Q: The target is a Zn-dependent hydrolase of the beta-lactamase fold-like protein from Candidatus Jorgensenbacteria.

Target sequence: MVINWYGENYFKIQSGKLVVLIDPTNNRALRGADLIISTQPASLIYEHPAEKKQFWVEHQGEYEFSGIFIQGWRTDSQEGKEKTIYQLIWEDIKIAVFGYLTKETKEIKEVVVPEIKGSDIIIASPELNDLIKTLKPKIFIPSLVDSKSLPSKLSKILGNIKINPEEKLVIKKKDLDGIFNLTIKCLNY

Starting minibinder: MKRRAVVRISEEGDFIVLRMRIYLPKGKPKEIIYQLPADDDSPEANRELARVLRDFYREAEELERE

Predicted starting complex, target first:
């Protein structure tokens, strides 16, 4: 599994021939995607190609295709937009995606957190640091931060942690078995 | 109590099955089901999938707001 970040909450997750995008904000990788996941109403106008079957996910519920299982929970609006938190299960790796959420609410703590316990990877804003500490993932991938200030900002929010930005995360399920403490994977874009 | 739509989309045998369950303040939940061929990758099938998905999500949002 390979995870790339294209800024904000725009991520690409690839394994084998399958390509998943999260919250695309531009046309990069869009035409090659098999699945597009939206955590909030998209502003990007996009016409799906007829030459390639594409799915997209933009509502709470359960989704299963091509060995990818997705569950989504709608939460209270933040910044005037309805938000959905997703968990993906793909190749026995559990990935929780918080999208553009920057504030932890009572609903998130009481409804969503119990459902996504045991997530291996969390993709979220560092502003949700208490939530991340409660969920205790093996890997945290920060979103919604300026990539050039990312190491300094994370050290201020999450404590004095050495952080080396990477261009991508390459991970297999067995690699997670060797992780006993929270690992922060700051990606470049 | 606000209406709530819960979506389920899955590959079930030869079909892609789109299910929507609408929870009402009173009474049993309503269920809407669409089916599309899973193994048809023709341009026509891909356009139909895109249209059905768009209409399906629009319907879910409208039902939640009613």
């Amino acid at each position: 599994m390979v995870i790339n970040w294209y800024g904000e909450n725009y991520f690409k997750i690839q394994s084998g021939k399958l390509v998943v995008l999260i919250d695309p904000t531009n046309n990069r990788a869009l035409r090659g995607a098999d699945l597009i996941i939206s955590t909030q109403p998209a502003s990007l106008i996009y016409e799906h190609p007829a030459e390639k079957k594409q799915f997209w996910v933009e509502h709470q519920g359960e989704y299963e295709f091509s060995g990818i299982f997705i569950q989504g929970w709608r939460t209270d609006s933040q910044e005037g937009k309805e938000k959905t938190i997703y968990q993906l299960i793909w190749e026995d790796i559990k990935i929780a995606v918080f999208g553009y959420l920057t504030k932890e609410t009572k609903e998130i703590k009481e409804v969503v957190v119990p459902e996504i316990k045991g997530s291996d990877i969390i993709i979220a804003s560092p502003e949700l640091n208490d939530l991340i500490k409660t969920l205790k993932p093996k890997i945290f991938i920060p979103s919604l931060v300026d990539s050039k200030s990312l190491p300094s900002k994370l050290s201020k929010i999450l404590g004095n942690i050495k952080i080396n930005p990477e261009e991508k995360l390459v991970i297999k399920k067995k690699d997670l078995d060797g992780i006993f403490n929270l690992t922060i994977k700051c990606l470049n874009y | 109590m606000k209406r709530r739509a819960v979506v389920r989309i899955s590959e079930e045998g030869d079909f892609i099955v789109l299910r929507m369950r609408i929870y009402l303040p009173k009474g049993k939940p309503k269920e809407i089901i669409y089916q599309l061929p899973a193994d048809d990758d023709s341009p026509e099938a891909n356009r139909e999938l895109a249209r059905v998905l768009r209409d399906f999500y629009r319907e879910a949002e409208e039902l939640e707001r009613e």

A: All structures and binding changes here are computed predictions, not laboratory measurements.

Q: The first candidate carries L49F and E61Y in the binder's helix. Leu49 rests against target Lys53 and Phe55, while Glu61 pairs with target Arg74 but lies near the like-charged Glu82. Would it outcompete the starting design?

A: Yes, plausibly it would, and it becomes the parent. Phe49 keeps both partners, while Tyr61 hydrogen-bonds to the backbone of target Glu58 and leans on His59. A larger nonpolar surface and less charge repulsion may both help.

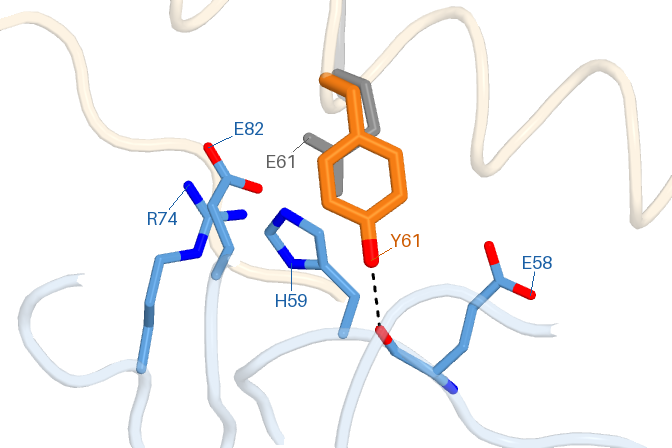
E61Y beside target Glu58, His59, Arg74 and Glu82, with the old side chain gray, the new one orange and the target blue. Dashes in these pictures mark polar contacts in a single prediction; some don't hold up in repeat predictions, and the text doesn't count them.

Q: Next come R47Q and E64I. Binder Arg47 touches target Ala50, and binder Glu64 hydrogen-bonds to target His59 and Gln60 and forms a salt bridge with Arg74. Would swapping the parent for this variant improve binding?

A: No, a large setback is predicted. Gln47 only grazes the target. Ile64 lies against target His59 and Arg74 but cannot replace the acid's polar bonds, a likely cost.

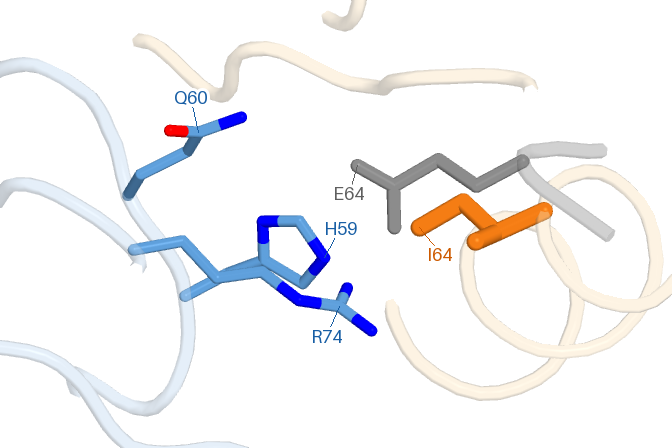
E64I with target His59, Gln60 and Arg74.

Q: Would binding be better or worse after R8K, I9F and E64D? On the binder's first strand, Arg8 brushes target Glu62, and Ile9 pairs backbones with target Glu62 and Glu64 while touching Tyr63 and Phe65. Binder Glu64 holds target Arg74.

A: Neither, it should be similar, so the parent stays. The pose shifts, with Lys8 against target Glu64 and Phe9 against target Phe55 and Phe65. Asp64 retains the salt bridge, suggesting that a shorter acid can serve.

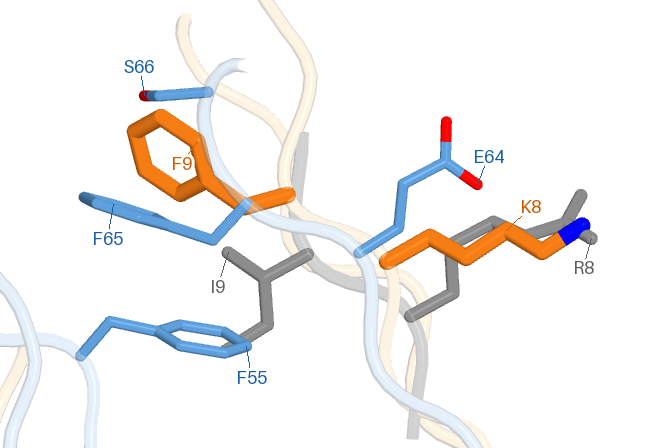
I9F and R8K, old binder overlaid on the new pose, with target Phe55, Glu64, Phe65 and Ser66.

Q: Would a candidate with E11G, L53Y and Y61Q outcompete the parent? Binder Glu11 bonds to the backbone of target Ser66, Leu53 touches target Trp56, and Tyr61 meets target Glu58 and His59.

A: No, it would plausibly lose by a wide margin. Tyr53 reaches target Phe55 and bonds to the Trp56 backbone, but Gly11 and Gln61 make no lasting contact. Those losses may outweigh the gain, or the tyrosine may crowd the helix.

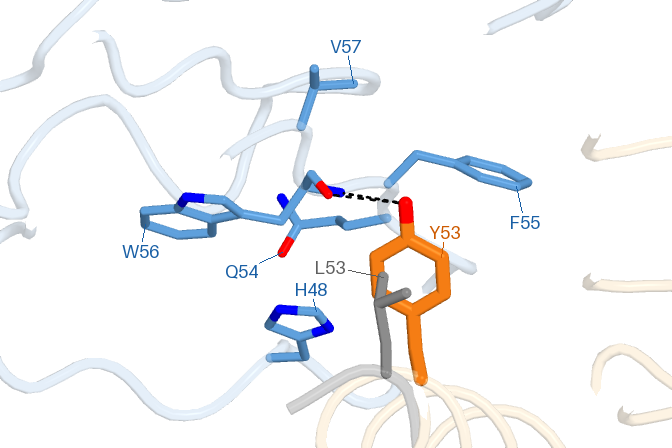
L53Y with target His48, Gln54, Phe55, Trp56 and Val57.

Q: Would R8H with Y57L improve on the parent? Binder Arg8 skims target Glu62, while Tyr57, in the helix, bonds to the backbone of target Trp56 and nestles against Trp56, Glu58 and His59.

A: No, the prediction is a setback. His8 settles on target Glu62, but Leu57 hardly reaches its neighbours, and some strand pairing goes. Leucine probably lacks the reach and hydroxyl this spot favors.

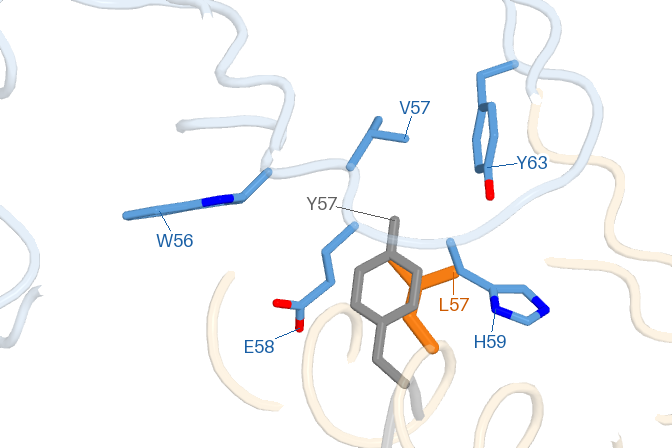
Y57L with target Trp56, Val57, Glu58, His59 and Tyr63.

Q: How about I16L and N46E? Binder Ile16, on the second strand, touches target Lys53 and Phe55. Binder Asn46 fits against the target loop at Ala50, Lys52 and Lys53, hydrogen-bonding to Lys53 and the Ala50 backbone. Better or worse?

A: Much worse, apparently, and the complex cannot be modelled with confidence. Glutamate cannot donate a hydrogen bond as asparagine does, which may matter, but there are no reliable contacts to check.

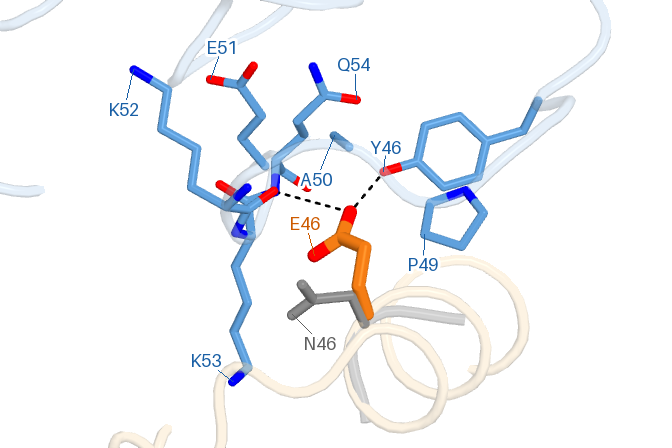
N46E with target Tyr46 and the stretch from Pro49 to Gln54.

Q: A5V and V6F alter the binder's first strand, where Ala5 makes a backbone bond to target Gln60 and Val6 skims Gln60 and Gly61. Would this variant beat the parent?

A: Yes, plausibly it would, and both substitutions carry forward. Val5 keeps the bond and adds contact with target His59, Phe6 covers Gln60, and binder Arg3 gains a salt bridge to target Glu107. Valine's preference for strands and the extra buried surface could each contribute.

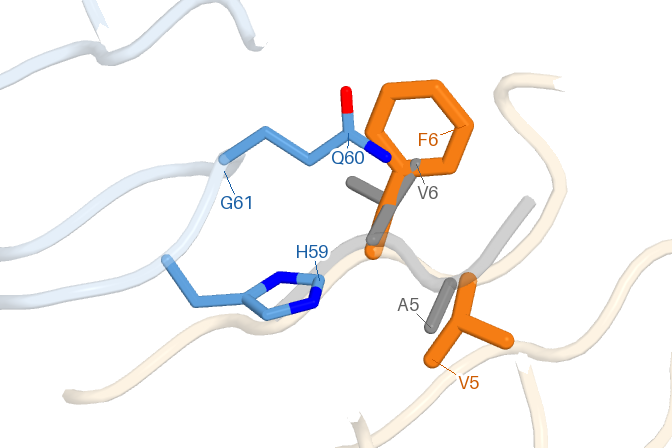
A5V and V6F with target His59, Gln60 and Gly61.

Q: Would V7I, K26D and A50E be an improvement? Binder Val7 touches target His59 and Tyr63 and pairs backbones with Gln60 and Glu62. Binder Lys26 has no regular partner, and binder Ala50 sits on target Trp56.

A: No, a setback is expected. Ile7 loses the pairing with target Gln60, Asp26 stays uninvolved, and Glu50 leaves target Trp56, only brushing Tyr46. A charge probably suits that aromatic surface poorly.

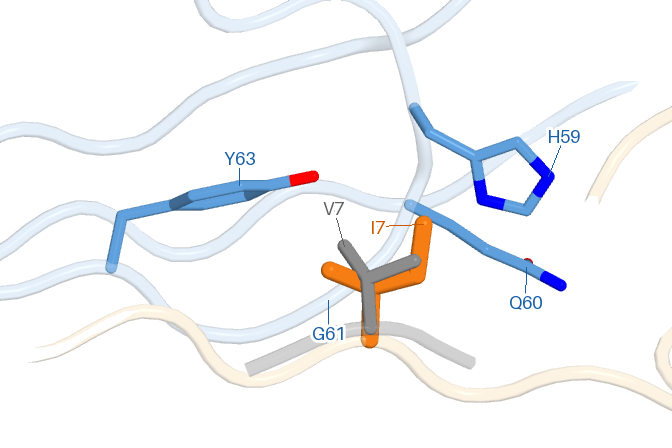
V7I with target His59, Gln60, Gly61 and Tyr63.

Q: Take N46L, F49W and Y61F. Binder Asn46 bonds to the target's Ala50 loop, Phe49 lies along target Lys53, Gln54 and Phe55, and Tyr61 bonds to target Glu58 and Arg74. Would binding be better or worse?

A: Worse, by the prediction, and the pose moves. Leu46 and Phe61 lose their hydrogen bonds, while Trp49 bonds to the backbone of target Gln54 but leaves Phe55. Removing polar anchors is a likely cause.

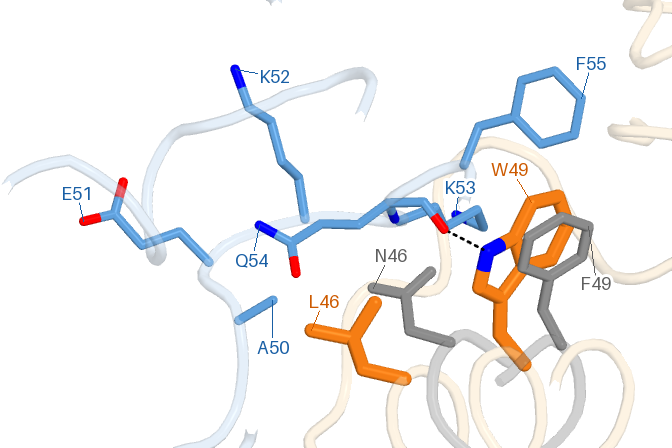
N46L and F49W with target Ala50 through Phe55.

Q: Would R3F, D40E and Y57E outcompete the parent? Binder Arg3 has several partners, including salt bridges to target Asp76 and Glu107. Asp40 makes a backbone bond to target Lys53, and Tyr57 lies by target Trp56, Glu58 and His59.

A: No, plausibly this candidate would lose. Phe3 finds no stable partner, and Glu40 keeps the backbone bond. Glu57 makes new hydrogen bonds but abandons target Trp56 and sits near Glu58, where repulsion may hurt.

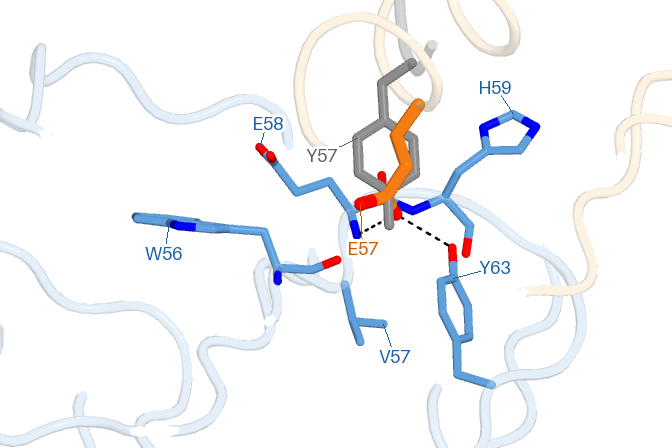
Y57E with target Trp56, Val57, Glu58, His59 and Tyr63.

Q: Would swapping in F6L and I9L help? Binder Phe6 covers target Gln60, and Ile9 pairs with the target strand while touching Tyr63 and Phe65.

A: No, it's predicted to be a lateral change, and the parent stands. Leu6 still meets target Gln60, and Leu9 keeps the pairing and Tyr63. Binder Arg3 loses its salt bridges, so they appear dispensable.

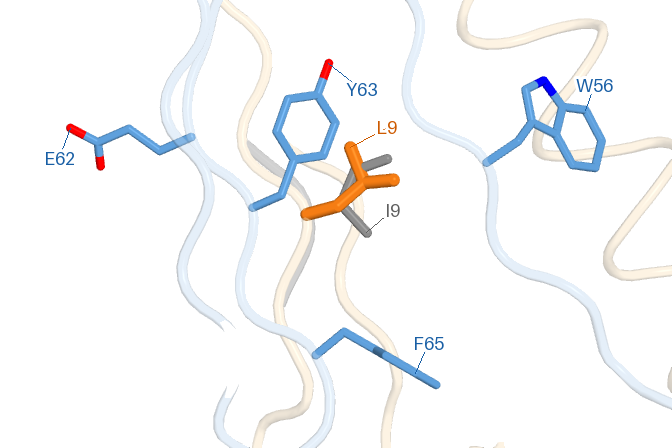
I9L with target Trp56, Glu62, Tyr63 and Phe65.

Q: Consider D41Y, N46K and Y61S. Binder Asp41 grazes target Lys53, Asn46 grips the loop around it, and Tyr61 contacts target Glu58, His59 and Arg74. Better or worse?

A: Far worse, apparently, with a shifted pose. Tyr41 only skims the loop, Lys46 retains just the bond to target Ala50, and Ser61 just bonds to target His59. The helix seems to lose support at both ends, and the target's lysines may repel Lys46.

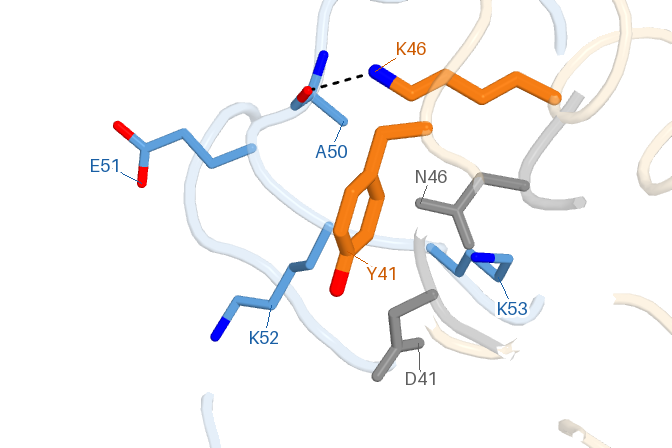
N46K and D41Y with target Ala50, Glu51, Lys52 and Lys53.

Q: Would M1D with V7K beat the parent? Binder Met1 has no settled contact, while Val7 pairs with the target strand and touches His59 and Tyr63.

A: No, it would plausibly lose. Asp1 stays free, and Lys7 keeps hydrogen bonds but no longer packs against either target ring. That spot probably prefers a compact nonpolar side chain.

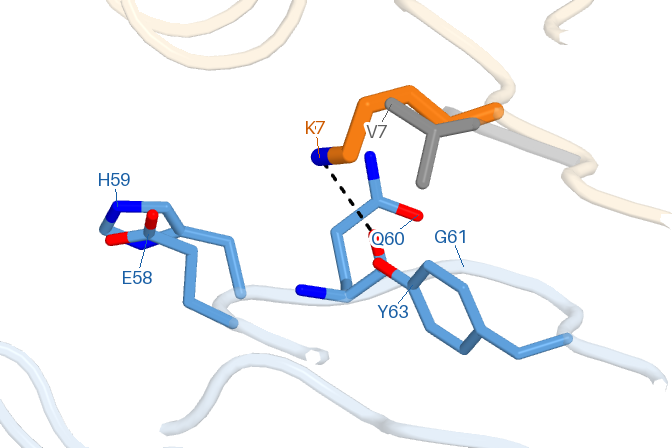
V7K with target Glu58, His59, Gln60, Gly61 and Tyr63.

Q: Would M1Y and S10N bring an improvement? Binder Met1 is unengaged, and Ser10 only brushes target Glu64.

A: No, the modelled change is lateral, so neither is kept. Tyr1 and Asn10 engage no more than their predecessors, suggesting that both positions are peripheral.

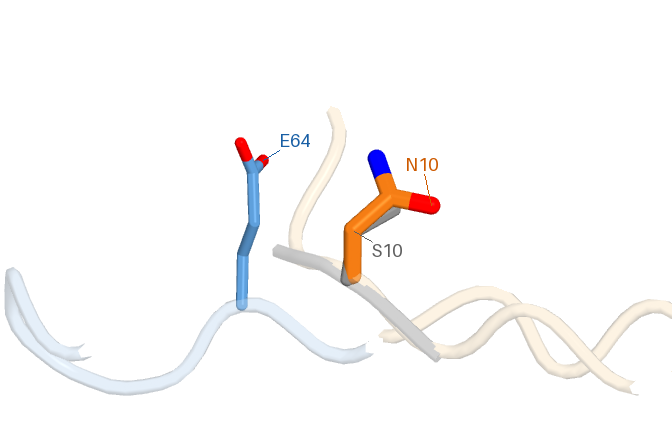
S10N with target Glu64.

Q: Would binding be better or worse after E11N and D40E? Binder Glu11 skims target Glu64 and Ser66, and Asp40 bonds through its backbone to target Lys53.

A: Neither, it should be similar, and the parent remains. Asn11 stays marginal, and Glu40 keeps a bond that presumably depends little on the side chain.

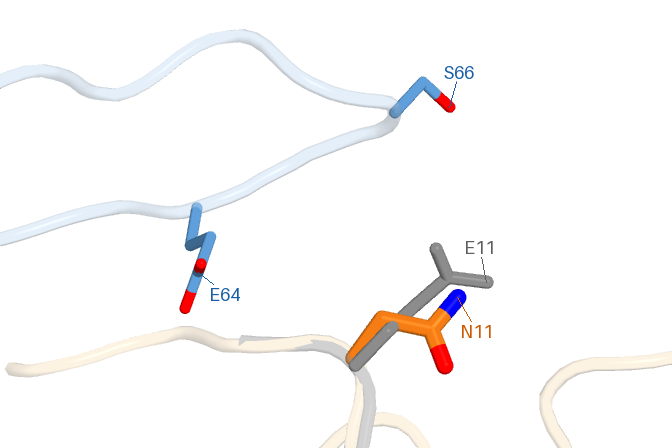
E11N with target Glu64 and Ser66.

Q: Would R3Y, I9G and A50V outcompete the parent? Binder Arg3 reaches target Gln60, Arg74 through Asp76, and Glu107. Ile9 pairs with the target strand and touches Tyr63 and Phe65, and binder Ala50 sits on target Trp56.

A: Yes, plausibly, and this becomes the parent. Val50 spans target His48, Gln54 and Trp56. Tyr3 makes a backbone bond to target Gln60, Gly9 pairs with target Glu64, and binder Val5 now pairs with target Gln60 and Glu62, as Val7 once did. The strand seems to slide into a new register. That or the fuller helix packing could explain the gain, but no substitution can be credited alone.

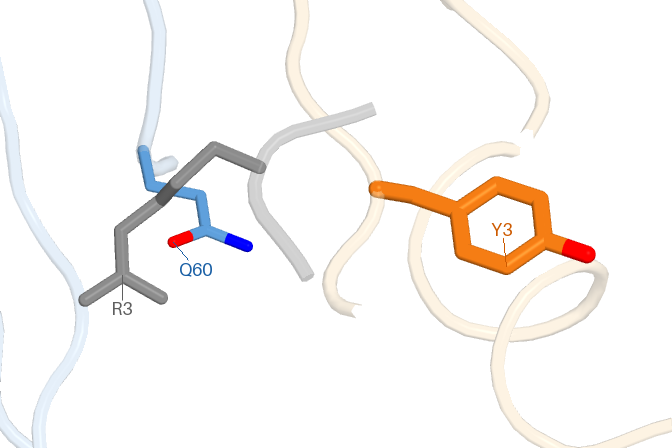
R3Y, old binder overlaid on the new pose, with target Gln60.

Q: Would swapping in F6L, R47A and E64H improve binding? Binder Phe6 now lies on target Glu62 and Glu64, Arg47 touches target Ala50, and binder Glu64 pairs with target Arg74.

A: No, a setback is predicted. Leu6 and Ala47 make only glancing contact, and His64 trades the salt bridge for a hydrogen bond and packing. Thinner contacts and the lost charge pair probably add up.

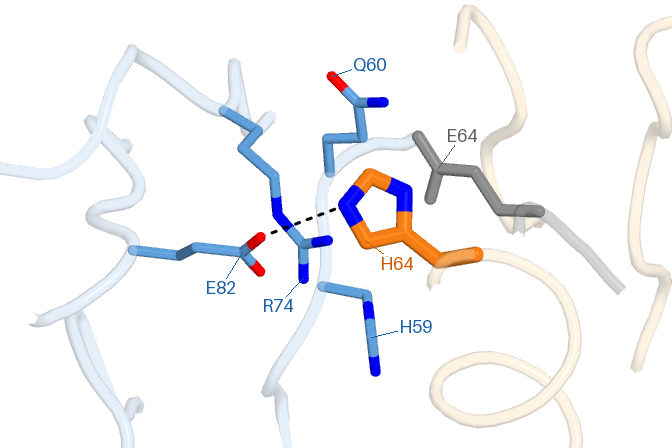
E64H with target His59, Gln60, Arg74 and Glu82.

Q: Which design comes out best overall?

A: The one combining R3Y, A5V, V6F, I9G, L49F, A50V and E61Y. It is predicted to bind far better than the start, with a confidently modelled interface.

Its sequence: MKYRVFVRGSEEGDFIVLRMRIYLPKGKPKEIIYQLPADDDSPEANREFVRVLRDFYREAYELERE

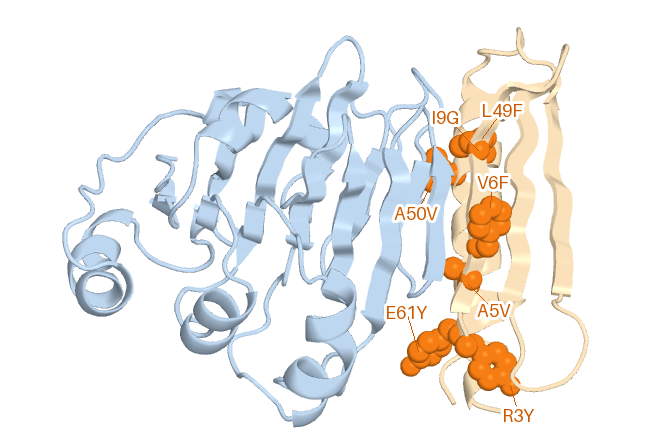
The final complex, target pale blue and binder pale orange, with side chains changed from the start as orange spheres.

Q: What does this target want from a binder?

A: The predictions favor a strand paired with the target backbone from Gln60 to Glu64, with binder valines at 5 and 7 covering target His59, Tyr63 and Phe55. Alongside it, they favor a helix presenting nonpolar Phe49, Val50 and Leu53 to the patch around target Phe55 and Trp56.

They also favor polar anchors on that helix: Asn46 for the target loop from Ala50 to Lys53, Tyr57 for target Trp56, and an acid at binder position 64 for target Arg74. Tyr61 is worth keeping, since every candidate replacing it fares worse, though it has no steady contact in the final model. Binder positions 1, 10 and 40 look tolerant.

They disfavor charges at binder positions 7, 46, 50 and 57, and nonpolar replacements for the anchors. Because substitutions always come in groups, each preference remains an inference.